Minibinder mutants against cobalamin adenosyltransferase

Target, cobalamin adenosyltransferase from Pseudomonadota: MASAQTPPPPPPPPPNTAYGAPIGLAQAKKVMAAAEAEAVKNGWSMVIVVMDSADHVVMQEKLDNTQYSALAGAEDKARSALHFKRPTKDLEEVLARGGIGLRYLAFRDAMPVQGGLPLLVDGKIVGSIGVGGGTSVQDGQVAKAGSESLQQDASTLTR

Starting binder: SDEEYRYRKKLFDRMKKIFRMVSREDPDRGDDSFKTKKRIYDRLEARFEAAERRYRRSRRRRRRR

Structure prediction before any mutation:
Amino acid sequence: MASAQTPPPPPPPPPNTAYGAPIGLAQAKKVMAAAEAEAVKNGWSMVIVVMDSADHVVMQEKLDNTQYSALAGAEDKARSALHFKRPTKDLEEVLARGGIGLRYLAFRDAMPVQGGLPLLVDGKIVGSIGVGGGTSVQDGQVAKAGSESLQQDASTLTR
Amino acid sequence: SDEEYRYRKKLFDRMKKIFRMVSREDPDRGDDSFKTKKRIYDRLEARFEAAERRYRRSRRRRRRR
């Protein structure tokens, strides 16, 4: 039986998921509406940003009473998820390990705080969502709700 | 060296920005993300302060020459 003292596994290799055509406004609105609905359901004040794969902000919403620091934070999380092709939570976990993981602080576009996710259509990254203003876990929950709106509609869009 | 000081300052300044954001967005401060960020911040602060003291001593010695 393996002992509890085995070393932690190495970090996963960088993702090789391809970028796809930039998300259009109609799909960005759907992502935004789902994320907003999740925040409103929970009574959370947040900023939500949707970027496309061409590195442009497509939509931004600041829910009322959200602190202004969340504007830059949400955009930074969206950009980081897009550029690194992975959830910002994964970057947060790498930073938390310390040691060589601290090298992420040297990249200006790394935002290692949960709340940023790539947006996928047909296995390709068409954009990203970033959420700020709540706790890291709350931001991640709202971002997930937004990203999942594309998966649900993928089955209906094939009609 | 000047290069070491600048590198450590860069890392500390970035972590300070991230920690300030997490602190303002997570007032509970009991969240695991906040605690992890605080530990990293404190370590980088200590290392930066040590590097700053070495840098200041080095510059004072050069000025006296």

Every structure and binding effect described here is a computational prediction, not a measurement.

1. In the L11I mutant, the predicted interaction with the target is preserved. L11, on the binder's first helix, packs against target L105 and A106, and isoleucine covers the same residues, as might be expected of an equally sized aliphatic side chain. A salt bridge also appears between binder E25 and target K77, with no net benefit. The starting design remains the running best.

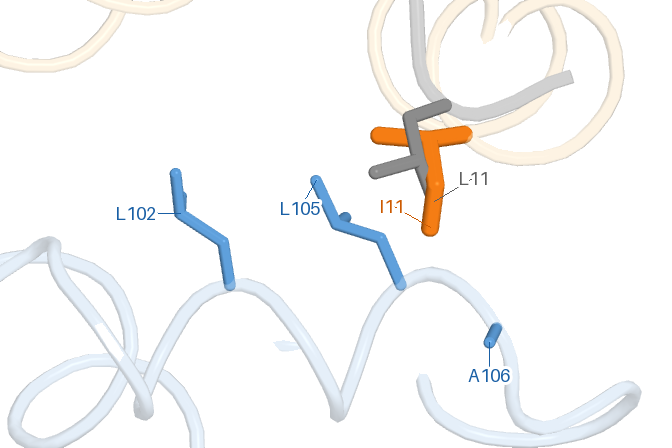
L11I beside target L102, L105 and A106, with the old side chain gray, the new one orange and the target residues blue. Here and below, any dashes link polar atoms that lie close in one sampled model; only those that persist from model to model count as bonds in the text.

2. In the modelled complex, the M21Y mutant binds more favorably than the running best. M21, on helix 1, rests against target M111 and V113. Tyrosine keeps M111, gives up V113 and reaches G73 and K77 on a target helix. Glycine leaves room for a flat ring, which probably covers this surface better than methionine does. M21Y is carried forward.

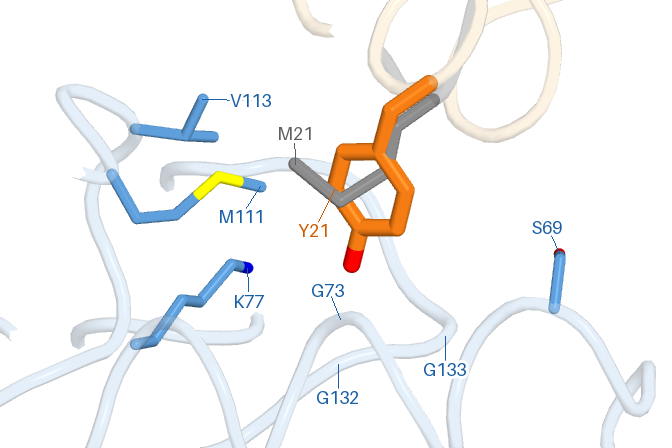
M21Y with target G73, K77, M111 and V113.

3. Checked in silico, R14K/E25V looks like a large upgrade. Both positions lie on helix 1. R14 packs against target L105 and R108 and hydrogen-bonds to the backbone of L105 and F107. Lysine stays against L105 and bonds to the backbone of target F107, R108 and A110, as arginine does in the starting design. E25 bonds to the backbone of target G133 but sits near the like charge of D139; valine removes that charge and leans on target Q67. Either mutation could supply the gain, and both are carried forward.

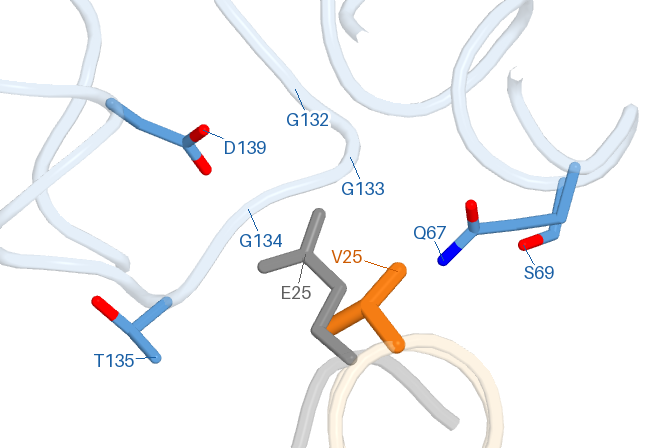
E25V with target Q67, G133 and D139.

4. With Y7L, predicted binding appears greatly diminished. Y7, early in helix 1, only grazes target R103, yet the leucine mutant cannot be placed reliably on the target. So slight a contact does not explain the loss. Y7 stays.

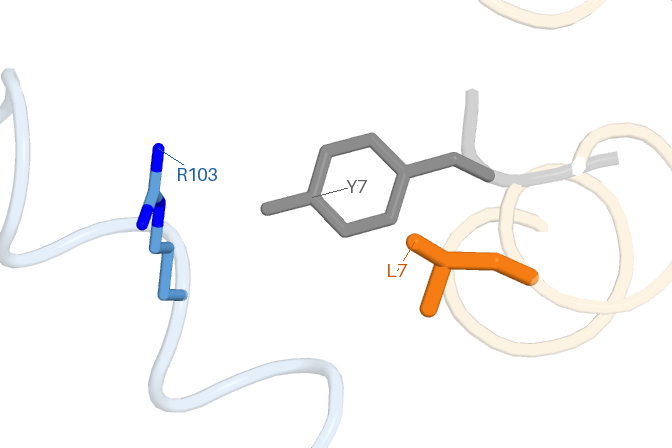
Y7L beside target R103.

5. Against the target, the K14A mutant is predicted to perform far worse than the running best. Alanine has neither the reach nor the amino group with which K14 bonds to the backbone of the target's F107–A110 loop, and no dependable binding pose emerges. This suggests that the lysine anchors helix 1, and it is retained.

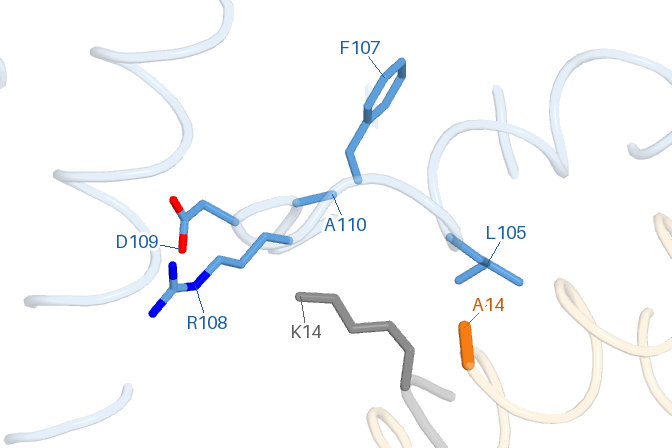
K14A with target L105, F107, R108 and A110.

6. The binder bearing K10S is expected to stick much less well than the running best. K10, on helix 1, lies against target A106, whereas serine makes no lasting contact, probably because it is too short. Binder K37 also loses its packing against target L95. The mutation is dropped.

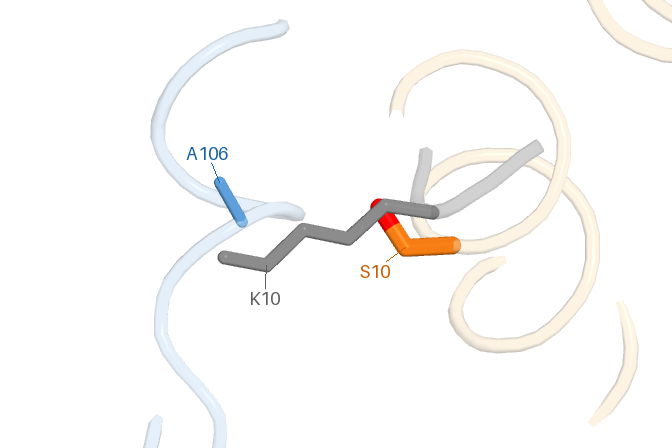
K10S beside target A106.

7. In the R43P mutant, the computed interaction is greatly weakened. R43, on helix 2, only brushes target G98 and L102, but with proline the complex has no well-defined pose. Proline lacks the backbone NH that a helix needs, so a distorted helix is a plausible cause. R43 stays.

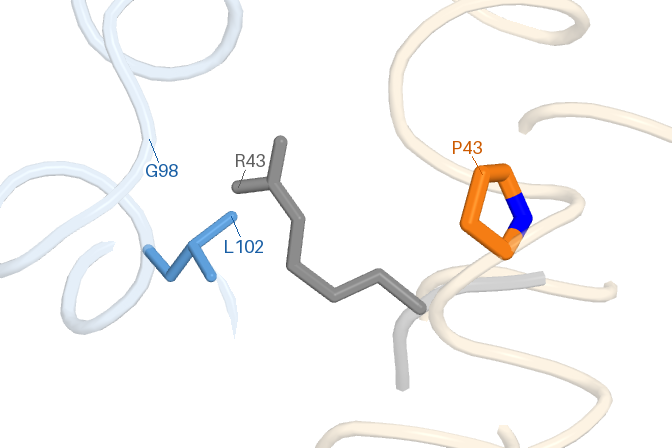
R43P with target G98 and L102.

8. In the modelled complex, the R39A mutant binds far less favorably than the running best. R39, also on helix 2, has only a marginal contact with target A96, and the alanine mutant finds no convincing placement. Alanine generally suits a helix, and the contacts leave this result unexplained. R39 stays.

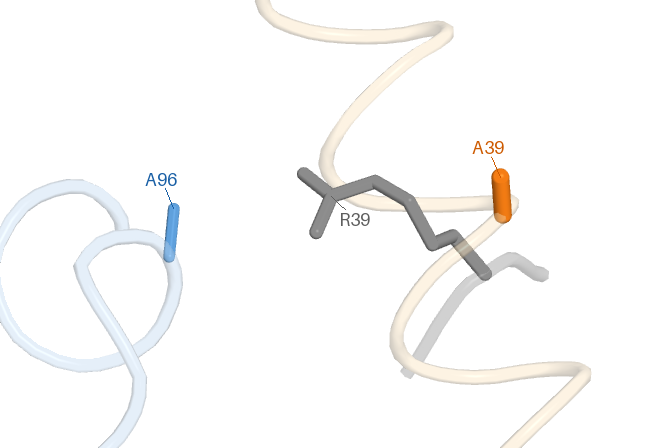
R39A beside target A96.

9. Checked in silico, K14L/R43K looks like a large downgrade. The leucine side chain cannot make K14's hydrogen bonds to the target loop, while lysine at binder position 43 conserves the charge near target G98 and L102. The pose becomes uncertain. Given K14A, position 14 is the likelier cause, but this mutant does not separate the two. Neither is kept.

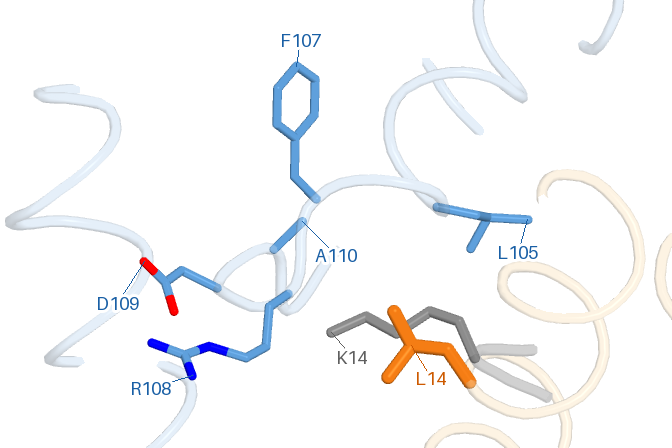
K14L, overlaid on the earlier design's pose, with target L105, F107, R108 and A110.

10. With K10Y/K17G, predicted binding appears sharply diminished. On helix 1 of the running best, K10 packs against target A106 and K17 just reaches target D76; the mutant has no reliable pose. A bulky ring may fit poorly beside A106, and glycine may loosen the helix, but their shares of the loss are unknown. Both are dropped.

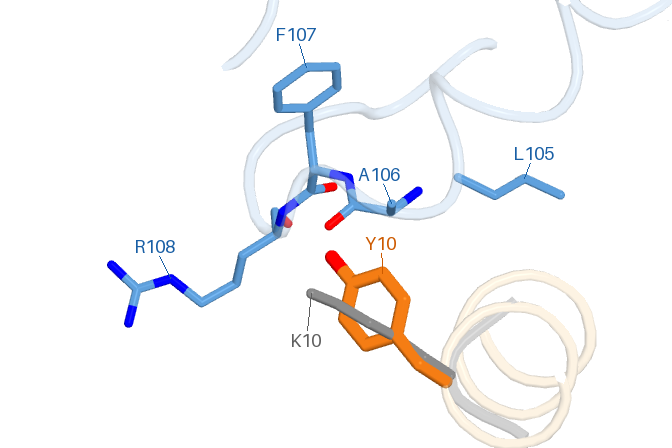
K10Y, overlaid on the earlier design's pose, with target L105 through R108.

11. Against the target, the I18Q mutant is predicted to perform far worse than the running best. I18, on helix 1, sits on target P112. Glutamine instead meets target L105 and hydrogen-bonds to the backbone of A110, and the binder shifts. Binder K14 and M15 pick up target A106, and binder Y21 bonds to target D76. Meanwhile, binder K10 and L11 both lose A106, and L11 also loses L105. The new polar contacts apparently cannot repay the lost nonpolar fit. I18 stays.

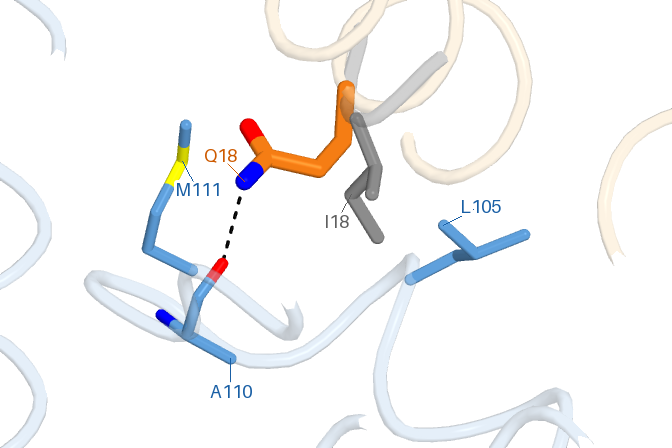
I18Q with target L105, A110 and M111, the old binder overlaid on the new pose.

12. The binder bearing Y21R is expected to stick much less well than the running best. Y21 now packs against target G73, K77 and M111, and hydrogen-bonds to K77 and the backbone of G133. Arginine yields no trustworthy pose, perhaps because it removes the ring and brings a positive charge toward K77. Y21 stays.

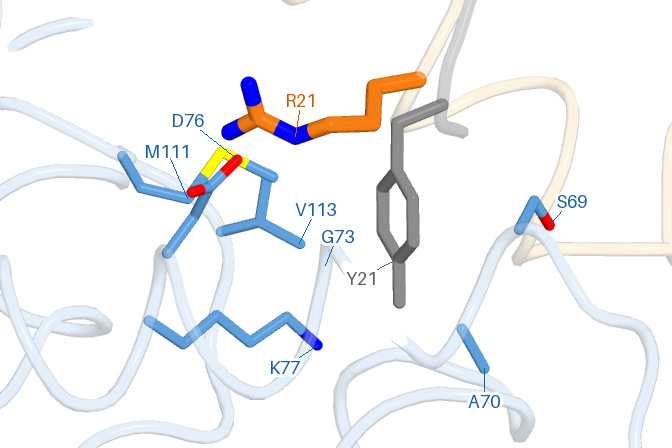
Y21R, overlaid on the earlier design's pose, with target G73, D76, K77 and M111.

13. In the K14V mutant, the computed interaction is greatly weakened. Valine still packs against target L105, but the bonds to the backbone of F107, R108 and A110 are gone. A new hydrogen bond from binder K10 to the backbone of target A106 does not compensate. Because the packing survives, this points to the lysine's amino group as the important part. K14 stays.

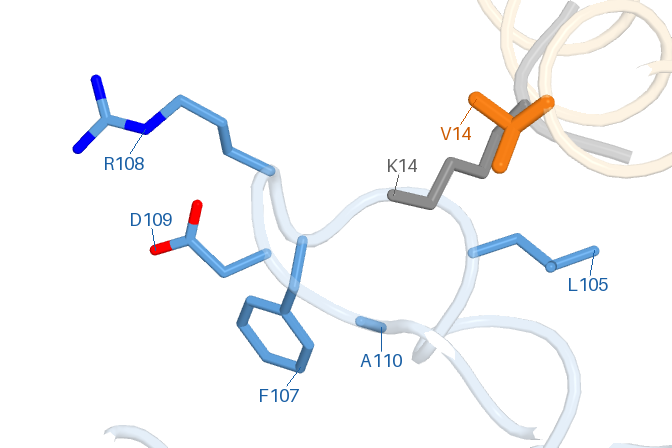
K14V with target L105, F107, R108 and A110.

14. In the modelled complex, the L11A mutant binds far less favorably than the running best. Where leucine covers target L105 and A106, alanine hardly reaches L105. Binder K10 also comes off target A106, and binder R24 off target S69. Together with the tolerated L11I, this suggests that the patch needs a larger aliphatic side chain than alanine. L11 stays.

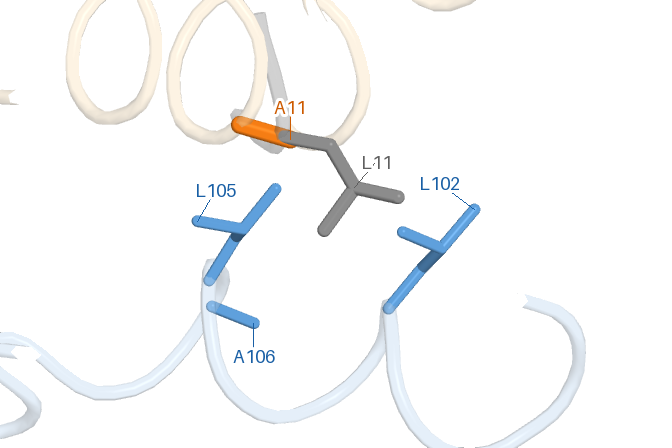
L11A with target L102, L105 and A106.

15. Checked in silico, K14Y looks like a large downgrade. The mutant does not settle into a clear pose. Tyrosine can donate a hydrogen bond, but its rigid, neutral ring probably cannot address the target's F107, R108 and A110 carbonyls as a flexible, charged lysine does. The mutation is dropped.

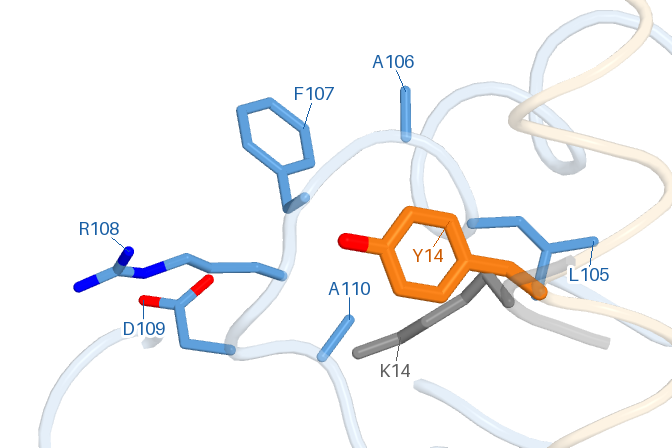
K14Y with target L105 through A110.

16. With R47Y, predicted binding appears greatly diminished. R47, on helix 2, only skims target L102, and the tyrosine mutant cannot be positioned with confidence. A ring near a leucine might seem a good match, and the contacts do not account for the loss. R47 stays.

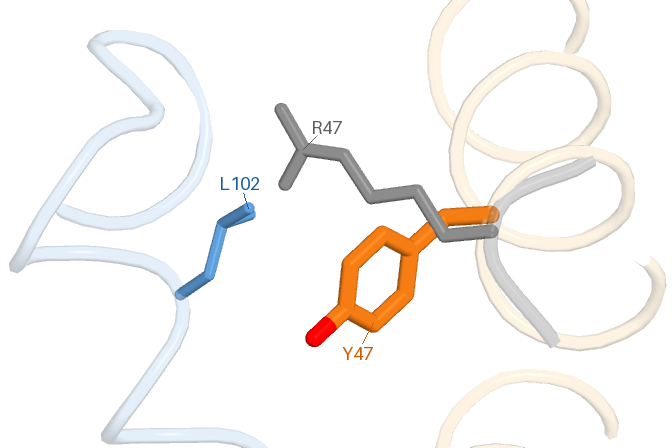
R47Y, overlaid on the earlier design's pose, beside target L102.

17. Against the target, the V22S mutant is predicted to perform far worse than the running best. V22, on helix 1, packs against target V113, which the smaller, polar serine scarcely contacts. Binder K37 also loses its packing with target L95 and its hydrogen bond to the backbone of P112, so the valine pairing may help seat both helices. V22 stays.

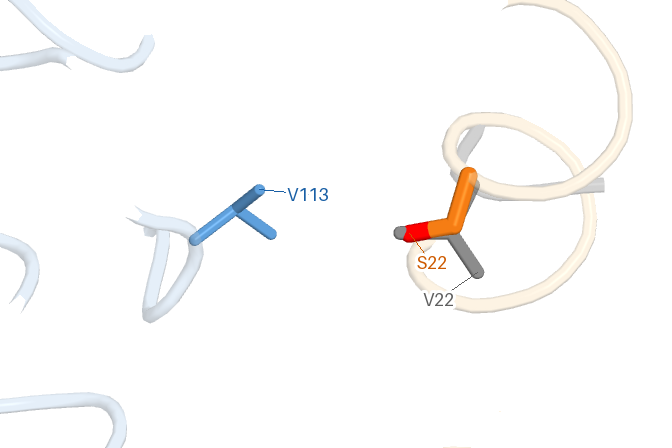
V22S beside target V113.

18. The binder bearing L11Y is expected to stick much less well than the running best. Leucine's fit against target L105 and A106 gives way to an unresolved pose. Tyrosine is probably too bulky for a site where alanine seems too small and isoleucine suffices. L11 stays.

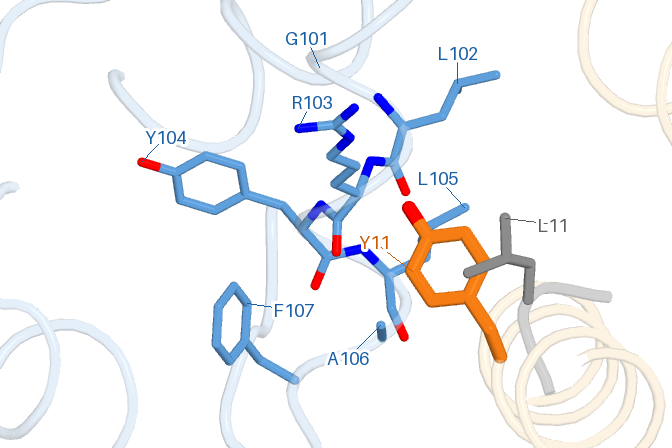
L11Y, overlaid on the earlier design's pose, with target L102, L105 and A106.

19. In the K37H mutant, the predicted interaction is strengthened. K37, on helix 2, forms a salt bridge with target E92, packs against L95 and hydrogen-bonds to the backbone of P112. Histidine keeps the P112 bond and exchanges the rest for packing against target E92 and V113. Binder M15 now meets target L95, and binder R24 gains a backbone hydrogen bond to target Q67. A snugger fit around the compact ring may outweigh the lost salt bridge. K37H is carried forward.

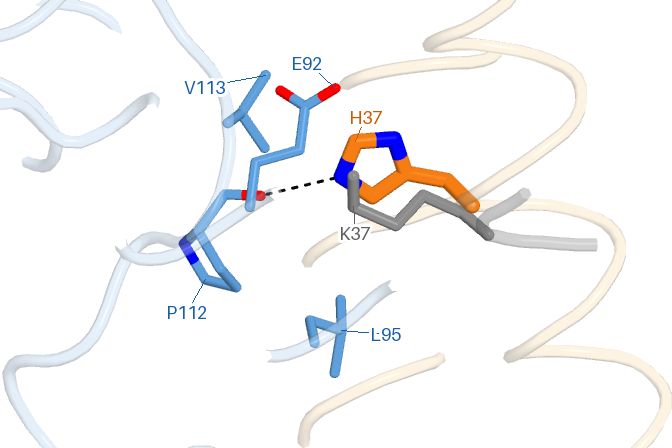
K37H with target E92, L95, P112 and V113.

The best design overall is R14K/M21Y/E25V/K37H. Its interface is modelled with confidence, and it is predicted to bind far better than the starting design.

Final binder: SDEEYRYRKKLFDKMKKIFRYVSRVDPDRGDDSFKTHKRIYDRLEARFEAAERRYRRSRRRRRRR

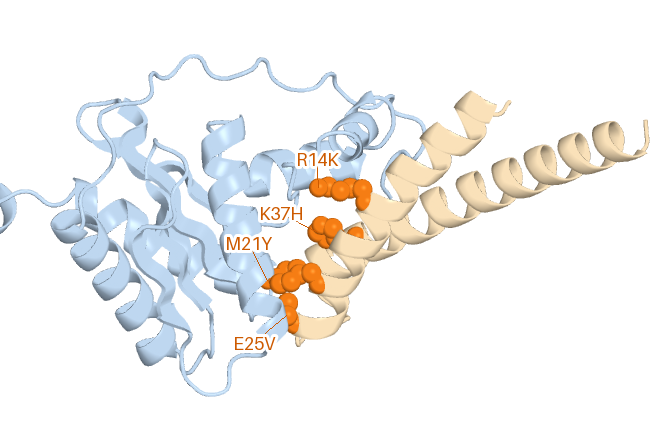
The whole final complex, with the target pale blue, the binder pale orange and the side chains that differ from the start as orange spheres.

Against this target, the predictions favor nonpolar packing combined with hydrogen bonds to exposed backbone. On binder helix 1, they favor lysine at 14 for the backbone of target F107, R108 and A110, and tyrosine at 21 against target G73, K77 and M111. Aliphatic side chains fill in around these: leucine or isoleucine at 11 for target L105 and A106, isoleucine at 18 for P112, and valine at 22 for V113. Binder K10 supplies the reach to target A106. Valine at 25 avoids a like charge near target D139, though its benefit is seen only together with R14K.

On helix 2, the predictions favor histidine over lysine at 37, beside target E92, P112 and V113. Binder S33 bonds to target E92 and S136, and binder M15, T36 and I40 cover the surface around target L95 and A96, but these positions are untested.

The predictions disfavor aliphatic or aromatic residues at binder position 14, alanine or tyrosine at 11, polar replacements at 18 and 22, serine at 10, arginine at 21 and proline at 43. They also favor retaining binder Y7, R39 and R47, where even a faint contact does not mean that the residue is safe to replace.